# Side-chain changes in a minibinder against a bacterial DUF3833 protein

The starting design was a 92-residue minibinder, modelled with its second and third helices lying against strands and loops of a bacterial DUF3833 domain-containing protein. All structures and outcomes described here were computed, and none rests on an experimental measurement.

Target sequence: MQAIVPSWTFFPISNETKGWGIVQDRAGRLTRQFVVTIDGAIDPTGQLTLSEQFHWHDGEQSTRTWVIRSPSQNLYEGKAGDVVGTAFGQAAGNALSWKYVLLLEVEGRKWKVDLDDWMFLQPDEVLINRTKLSKFGFHLGDVTIVFNKQRKE

Starting binder sequence: GLIRLINQLLRIARDLRRKAIRRGDDARKKDADFIIRLLRELRDDVEDDGDDDSEEYQDKFYDLLFVYNIVFAGRGNLVAKVKNGKVVLEKR

Predicted structure:
């Protein structure tokens, strides 16, 4: 029996969700790994807040909080502390496309890099996330994350 | 000045392009072609505006230097840095 992929919704990443991620450079070599947990809440105005907590394999911890709104059907806008300006999202079918500029700290200096972030919702509340990092059109690397809801026991 | 820095990085990139052609490394040649084009465009903009001190143009140069290092520098390869008004190649 073939599973039918669902239409896009933020539900799988809007409460107690865990993700397993890898970072590869442009040659495809593994550079970092992490586990991320996401807790979401919808405020009284209808805005979605996603609190991300990263635990990197090398022991580093970091956080990011997204504030997301929907100005119209299937369109999204988001802001976060390490994002320049506004992230723009568009949903179609089981997919969400996020595009934004990230401030990436490298050797004590912050660099603006372009992120082309794709999320593909799967059956069983699994989410596959693939992000391409670029600057001036040059591919810099990729991030892949698989999310699933965190189950008690 | 900024024009001199751009010309120095162009010379480095052109040398990498020649080496890529010699080795038959098409992917590296394409990357070199691309960064050479971006550097030439920046140089043209600086020359057309006559503003060698523009913060915007300086930021673009350093962004291109950052890209150069990601694309071409690696373990055991030389990193391009600006020291004393010059682009120099150093081990990381």
């Amino acid at each position: 029996m073939q599973a039918i992929v669902p239409s896009w919704t933020f539900f799988p990443i809007s409460n107690e969700t865990k993700g397993w991620g890898i970072v590869q450079d442009r040659a495809g070599r593994l550079t970092r790994q992490f586990v991320v947990t996401i807790d979401g809440a919808i405020d009284p105005t209808g805005q979605l807040t996603l609190s991300e907590q990263f635990h990197w394999h090398d022991g580093e911890q970091s956080t990011r909080t997204w504030v997301i709104r929907s100005p119209s059907q299937n369109l999204y806008e988001g802001k976060a502390g390490d994002v320049v300006g506004t992230a723009f999202g568009q949903a179609a079918g089981n997919a969400l496309s996020w595009k934004y500029v990230l401030l990436l700290e490298v050797e004590g200096r912050k660099w603006k890099v372009d992120l082309d972030d794709w999320m593909f919702l799967q059956p069983d509340e699994v989410l596959i996330n693939r992000t391409k990092l670029s600057k001036f059109g040059f591919h810099l690397g990729d991030v892949t994350i698989v999310f699933n809801k965190q189950r008690k026991e | 000045g900024l024009i001199r820095l751009i010309n120095q990085l162009l010379r480095i990139a052109r040398d990498l392009r020649r080496k890529a052609i010699r080795r038959g490394d098409d992917a590296r040649k394409k990357d070199a072609d691309f960064i050479i084009r971006l550097l030439r465009e920046l140089r043209d903009d600086v020359e057309d505006d006559g503003d060698d001190d523009s913060e915007e143009y300086q930021d673009k140069f350093y962004d291109l230097l950052f890209v150069y290092n990601i694309v071409f520098a690696g373990r055991g390869n030389l990193v391009a840095k600006v020291k004393n008004g010059k682009v120099v190649l150093e081990k990381r």

On binder helix 2, D31 formed a salt bridge with target R26, while F34 and L38 rested on target F138 and F136, respectively. Helix 3 supplied most of the remaining interface. Its Y62 lay against target R109, D63 paired with target K135, L64 touched target F136, and F66 covered target W111 and K135. Further along, binder V67 met target K135, F136 and F138, I70 met target L140, and V71 met target R26 and F138. At the binder's C terminus, R92 paired with target E107.

Each round altered the incumbent, meaning the best design up to that point, and was judged against it.

## Contacts with target R26 and F136

Round 1 changed D to Q at position 31, which was expected to reduce affinity. The aspartate had formed a salt bridge with target R26, whereas the variant could not be placed on the target with confidence. Glutamine is longer and uncharged, so a lost attraction to the arginine was a plausible cause. The starting design remained the incumbent.

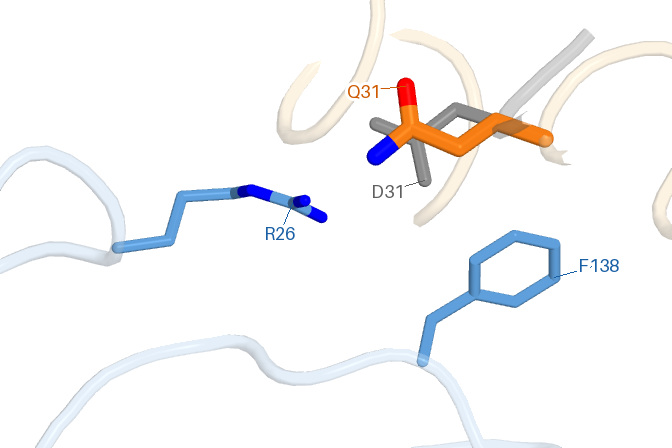
D to Q at binder position 31 near target R26 and F138, with the old side chain in gray, the new one in orange and target residues in blue. Only one of the repeated predictions is pictured each time, with dashes for its possible hydrogen bonds; some don't hold up in repeat predictions, and the text doesn't count them.

In round 2, L to M at position 64 was expected to leave affinity about the same. The leucine had rested on target F136, but the more flexible methionine only grazed it, while binder F34 gained contact with that ring. One hydrophobic contact may have offset the other. The change was not kept.

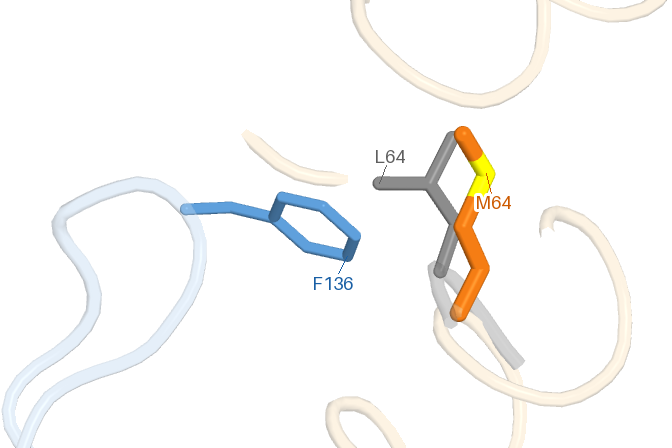
L to M at binder position 64, shown with target F136.

Round 3 introduced V to D at position 67, and affinity was expected to fall sharply. The valine had sat among target K135, F136 and F138, and without it no reliable binding arrangement emerged. A carboxylate is costly to bury against aromatic rings, and the nearby lysine apparently could not compensate. The incumbent stood.

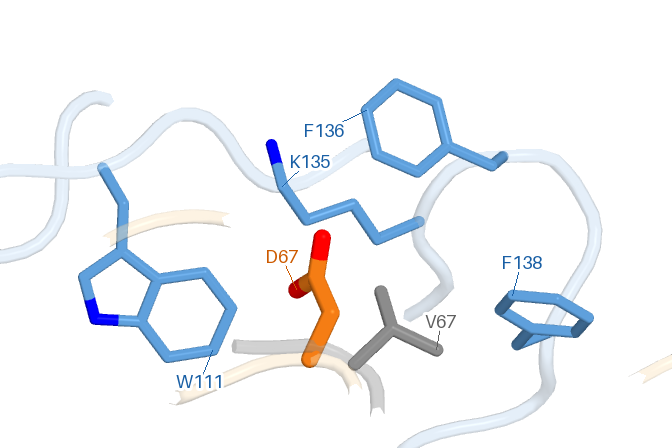
V to D at binder position 67, with target W111, K135, F136 and F138.

## Helix 3 along target W111 and K135

Round 4 combined D to E at position 63 with F to K at position 66, and the pair was expected to enhance affinity. Binder E63 preserved the aspartate's salt bridge with target K135 and its contact with F136. Longer by one methylene, it also reached target W111 and formed a hydrogen bond to the backbone of target K112. Binder K66 stayed on W111, where a lysine's aliphatic stem can lie along the ring, and traded the phenylalanine's contact with target K135 for one with V106.

Elsewhere, binder F34 and K60 gained contact with target F136, and binder V67 with target W111. Neither change was tested alone, so the credit could not be divided. Both were carried forward in the new incumbent.

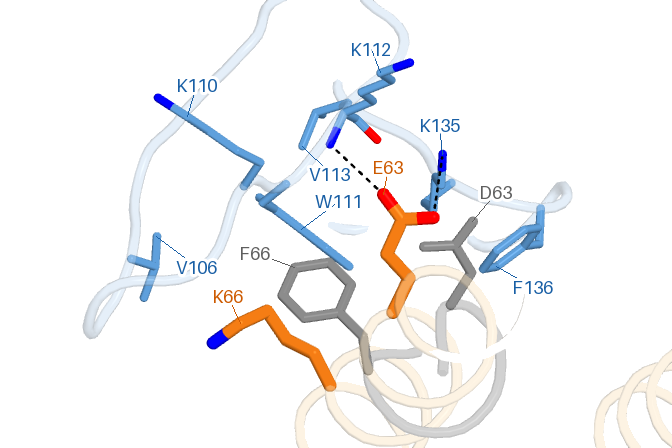
D to E at binder position 63 and F to K at position 66, with target V106, K110, W111, K112, V113, K135 and F136.

For V to L at position 67, in round 5, a large reduction in affinity was expected. The valine had been enclosed by target W111, K135, F136 and F138, and the leucine variant had no dependable placement. Since leucine is also hydrophobic, the result suggested that size and shape mattered here as well as polarity. The valine was retained.

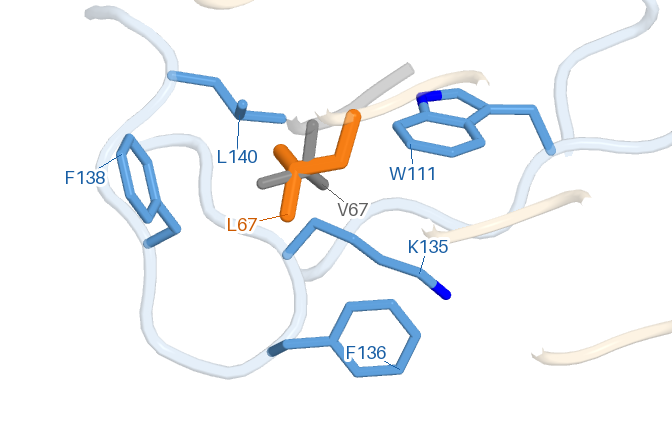
V to L at binder position 67 amid target W111, K135, F136, F138 and L140.

## Around target F136, F138 and L140

Round 6 replaced L with V at position 38 and was expected to reduce affinity. Both side chains touched target F136, so the contacts alone did not explain the decline. The shorter valine may have covered the ring less fully, and its branching close to the backbone suits a helix less well. The leucine stayed.

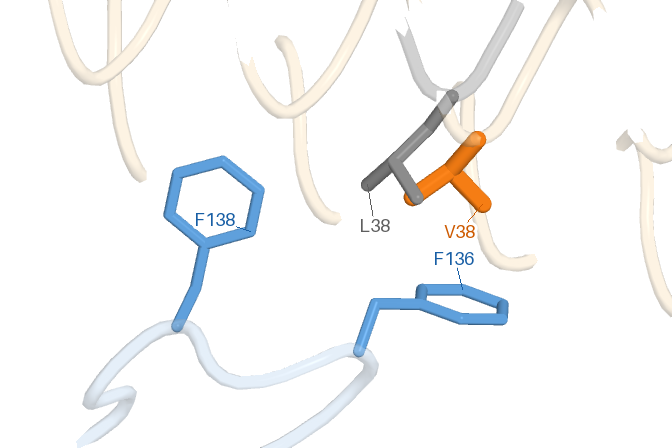
L to V at binder position 38, beside target F136 and F138.

The change in round 7, V to W at position 71, was expected to reduce affinity greatly. The valine had fitted against target R26 and F138, but with tryptophan the modelled position of the binder became uncertain. The bulky indole probably exceeded the space available, and the variant was discarded.

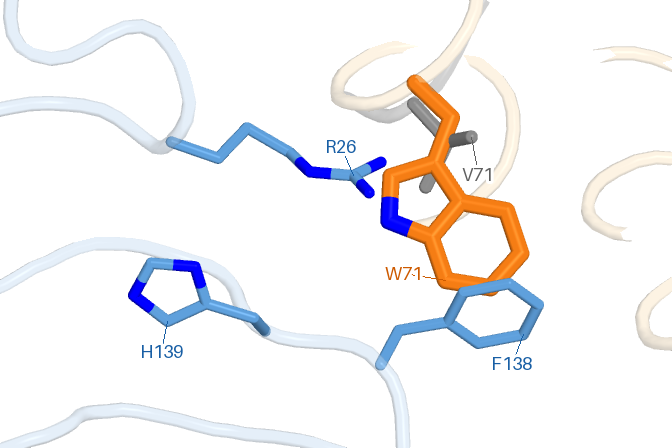
V to W at binder position 71, with the variant overlaid on the earlier design's pose beside target R26, F138 and H139.

In round 8, F to H at position 34 was expected to enhance affinity. The phenylalanine had lain across target F136, G137 and F138. Histidine kept the contacts with G137 and F138 and formed a hydrogen bond to the backbone of F136. Its ring offers both a flat surface and polar nitrogens, which probably suited a loop that exposed backbone beside aromatic side chains. This variant became the incumbent.

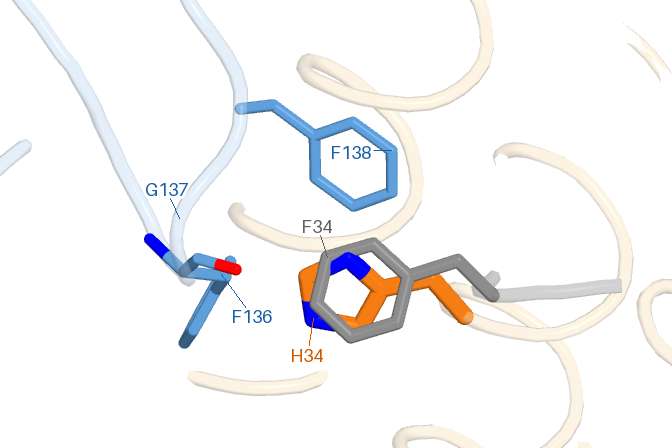
F to H at binder position 34, with target F136, G137 and F138.

Round 9 tested I to Y at position 70, with lower affinity expected as a result. The isoleucine had touched both target W111 and L140, whereas tyrosine met only L140. The rigid ring seemed less able to fill the space between them than a compact aliphatic group. The change was dropped.

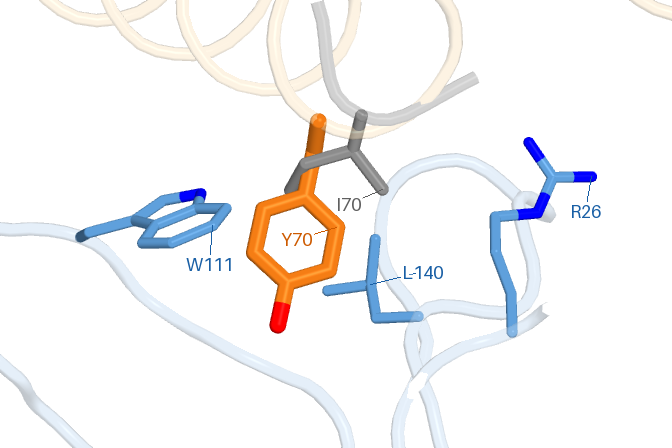
I to Y at binder position 70, with target R26, W111 and L140.

With V to F at position 67 in round 10, affinity was expected to drop steeply. In the incumbent the valine contacted target K135, F136 and F138, but the phenylalanine variant yielded no trustworthy arrangement. Taken with the aspartate and leucine results, this pointed to a tight site needing a side chain both small and nonpolar. The incumbent was unchanged.

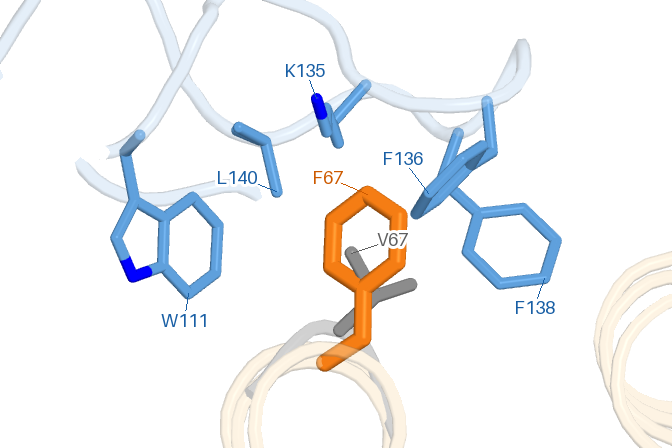
V to F at binder position 67, with target W111, K135, F136, F138 and L140.

## Helix 2 beside target F138, and the early turns of helix 3

Round 11 paired I to L at position 35 with E to R at position 55, and little difference in affinity was expected. The isoleucine had rested on target F138, which the leucine scarcely reached. Binder E55 had made no consistent target contact, and R55 brought a positive charge close to target R109. Both shifts looked unfavorable, so the contacts did not account for the neutral outcome. Neither change was adopted.

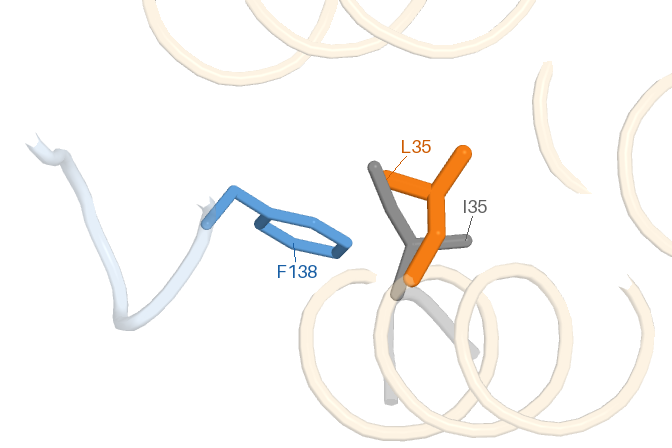
I to L at binder position 35, shown with target F138.

D to F at position 31, in round 12, was expected to reduce affinity. In this incumbent the aspartate lay against target F138 without a steady salt bridge, and the phenylalanine touched the same ring. Like the earlier glutamine, it removed a negative charge near target R26, which may have mattered even without direct pairing. The aspartate was kept.

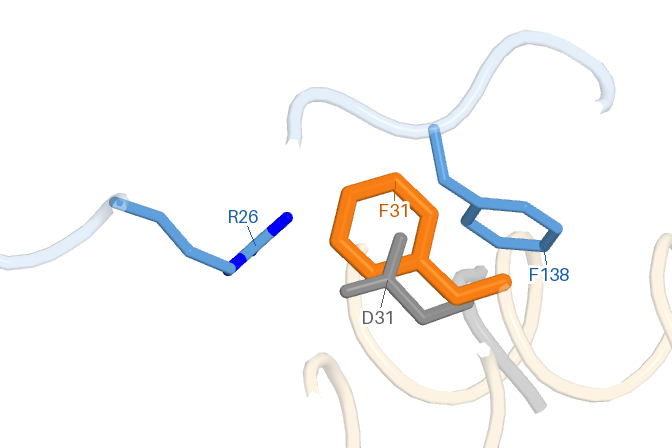
D to F at binder position 31, near target R26 and F138.

Round 13 changed L to P at position 64 and was expected to reduce affinity severely. Proline still touched target F136, as leucine had, but binder K60 lost its contact with that residue. Proline lacks the amide hydrogen that would bond to the backbone one turn earlier, so it probably distorted helix 3. This reading also fitted the tolerance of methionine, which favors helices. The incumbent stood.

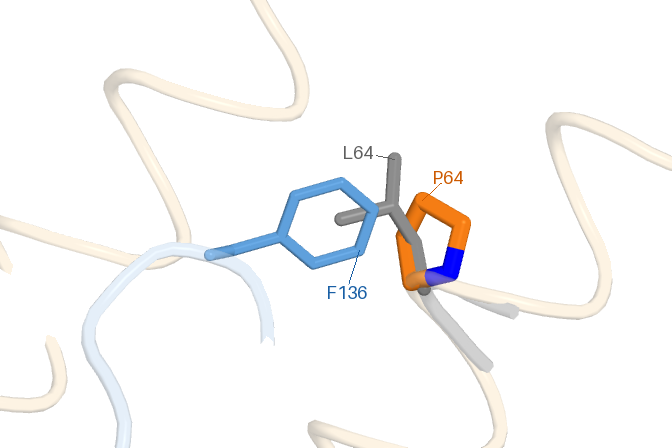
L to P at binder position 64, shown with target F136.

An enhancement of affinity was expected from I to Y at position 35 in round 14. Tyrosine, like isoleucine, rested on target F138. Binder I70 gained contact with target R26, while binder H34 lost contact with target G137. A broader aromatic surface may have engaged F138 better than either isoleucine or leucine, although the small shifts elsewhere could have contributed. The variant became the incumbent.

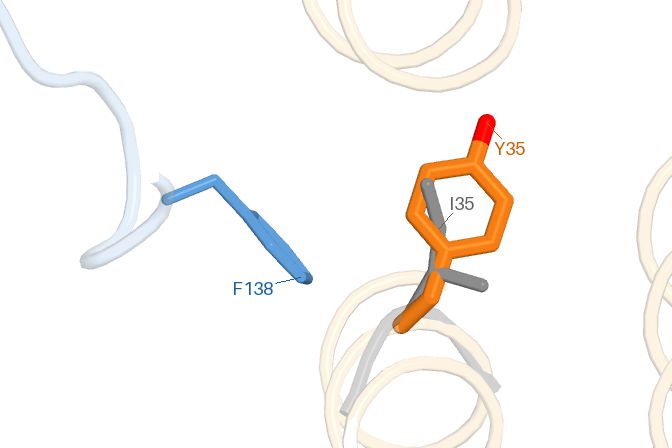
I to Y at binder position 35, shown with target F138.

Round 15 made the change Y to I at position 62, which was expected to reduce affinity. Both residues touched target R109, but only tyrosine could offer the arginine an aromatic face, a possible reason for the difference. Binder I70 lost contact with target R26. Binder D31 regained its salt bridge with R26 and binder L38 reached target F138, apparently without making up the deficit. The tyrosine was retained.

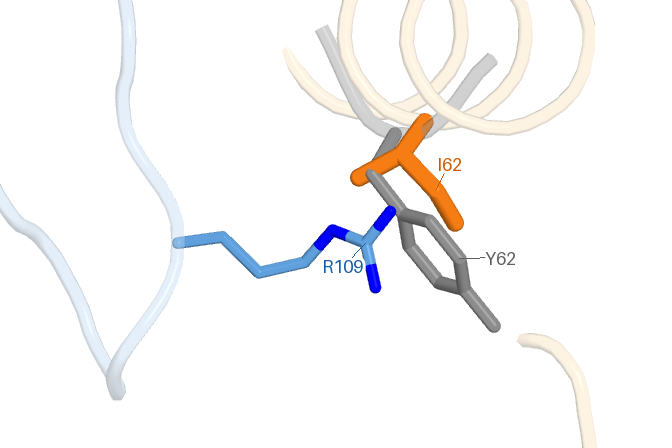
Y to I at binder position 62, shown with target R109.

## The final interface and the target's preferences

The best design overall came from round 14 and carried H34, Y35, E63 and K66. It was expected to have much higher affinity than the starting design, and its interface was predicted with confidence. In that model, binder D59 also formed a salt bridge with target R109, while binder R75 lay against the like-charged target R29.

Final binder sequence: GLIRLINQLLRIARDLRRKAIRRGDDARKKDADHYIRLLRELRDDVEDDGDDDSEEYQDKFYELLKVYNIVFAGRGNLVAKVKNGKVVLEKR

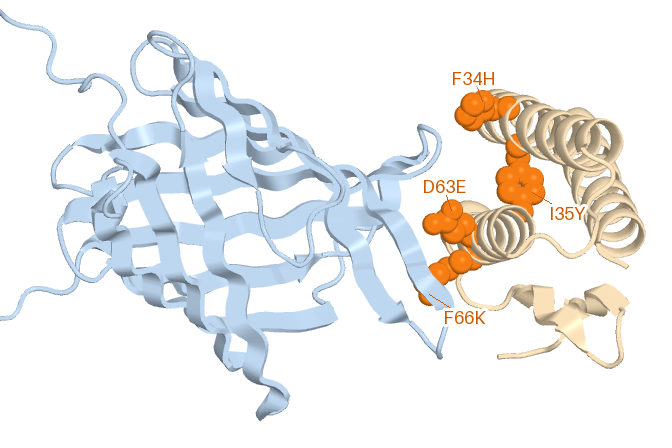
The whole final complex, with the target in pale blue, the binder in pale orange and the side chains that differ from the start as orange spheres.

The predictions favored compact, nonpolar side chains on helix 3 against the target's W111, F136, F138 and L140 surface: valine at binder positions 67 and 71, and isoleucine at 70. On helix 2, they favored histidine at 34 to bond with the target backbone, tyrosine at 35 against F138, and leucine at 38 against F136. Toward the edges, they preferred aspartate at 31 near target R26 and tyrosine at 62 against target R109. Glutamate at 63, pairing with target K135 and reaching the K112 backbone, was favored jointly with lysine at 66 on target W111.

The predictions argued most strongly against added bulk at binder positions 67 and 71, a negative charge at 67, and proline at 64. They also disfavored replacing the acid at 31, shortening 38, placing tyrosine at 70, and removing the ring at 62.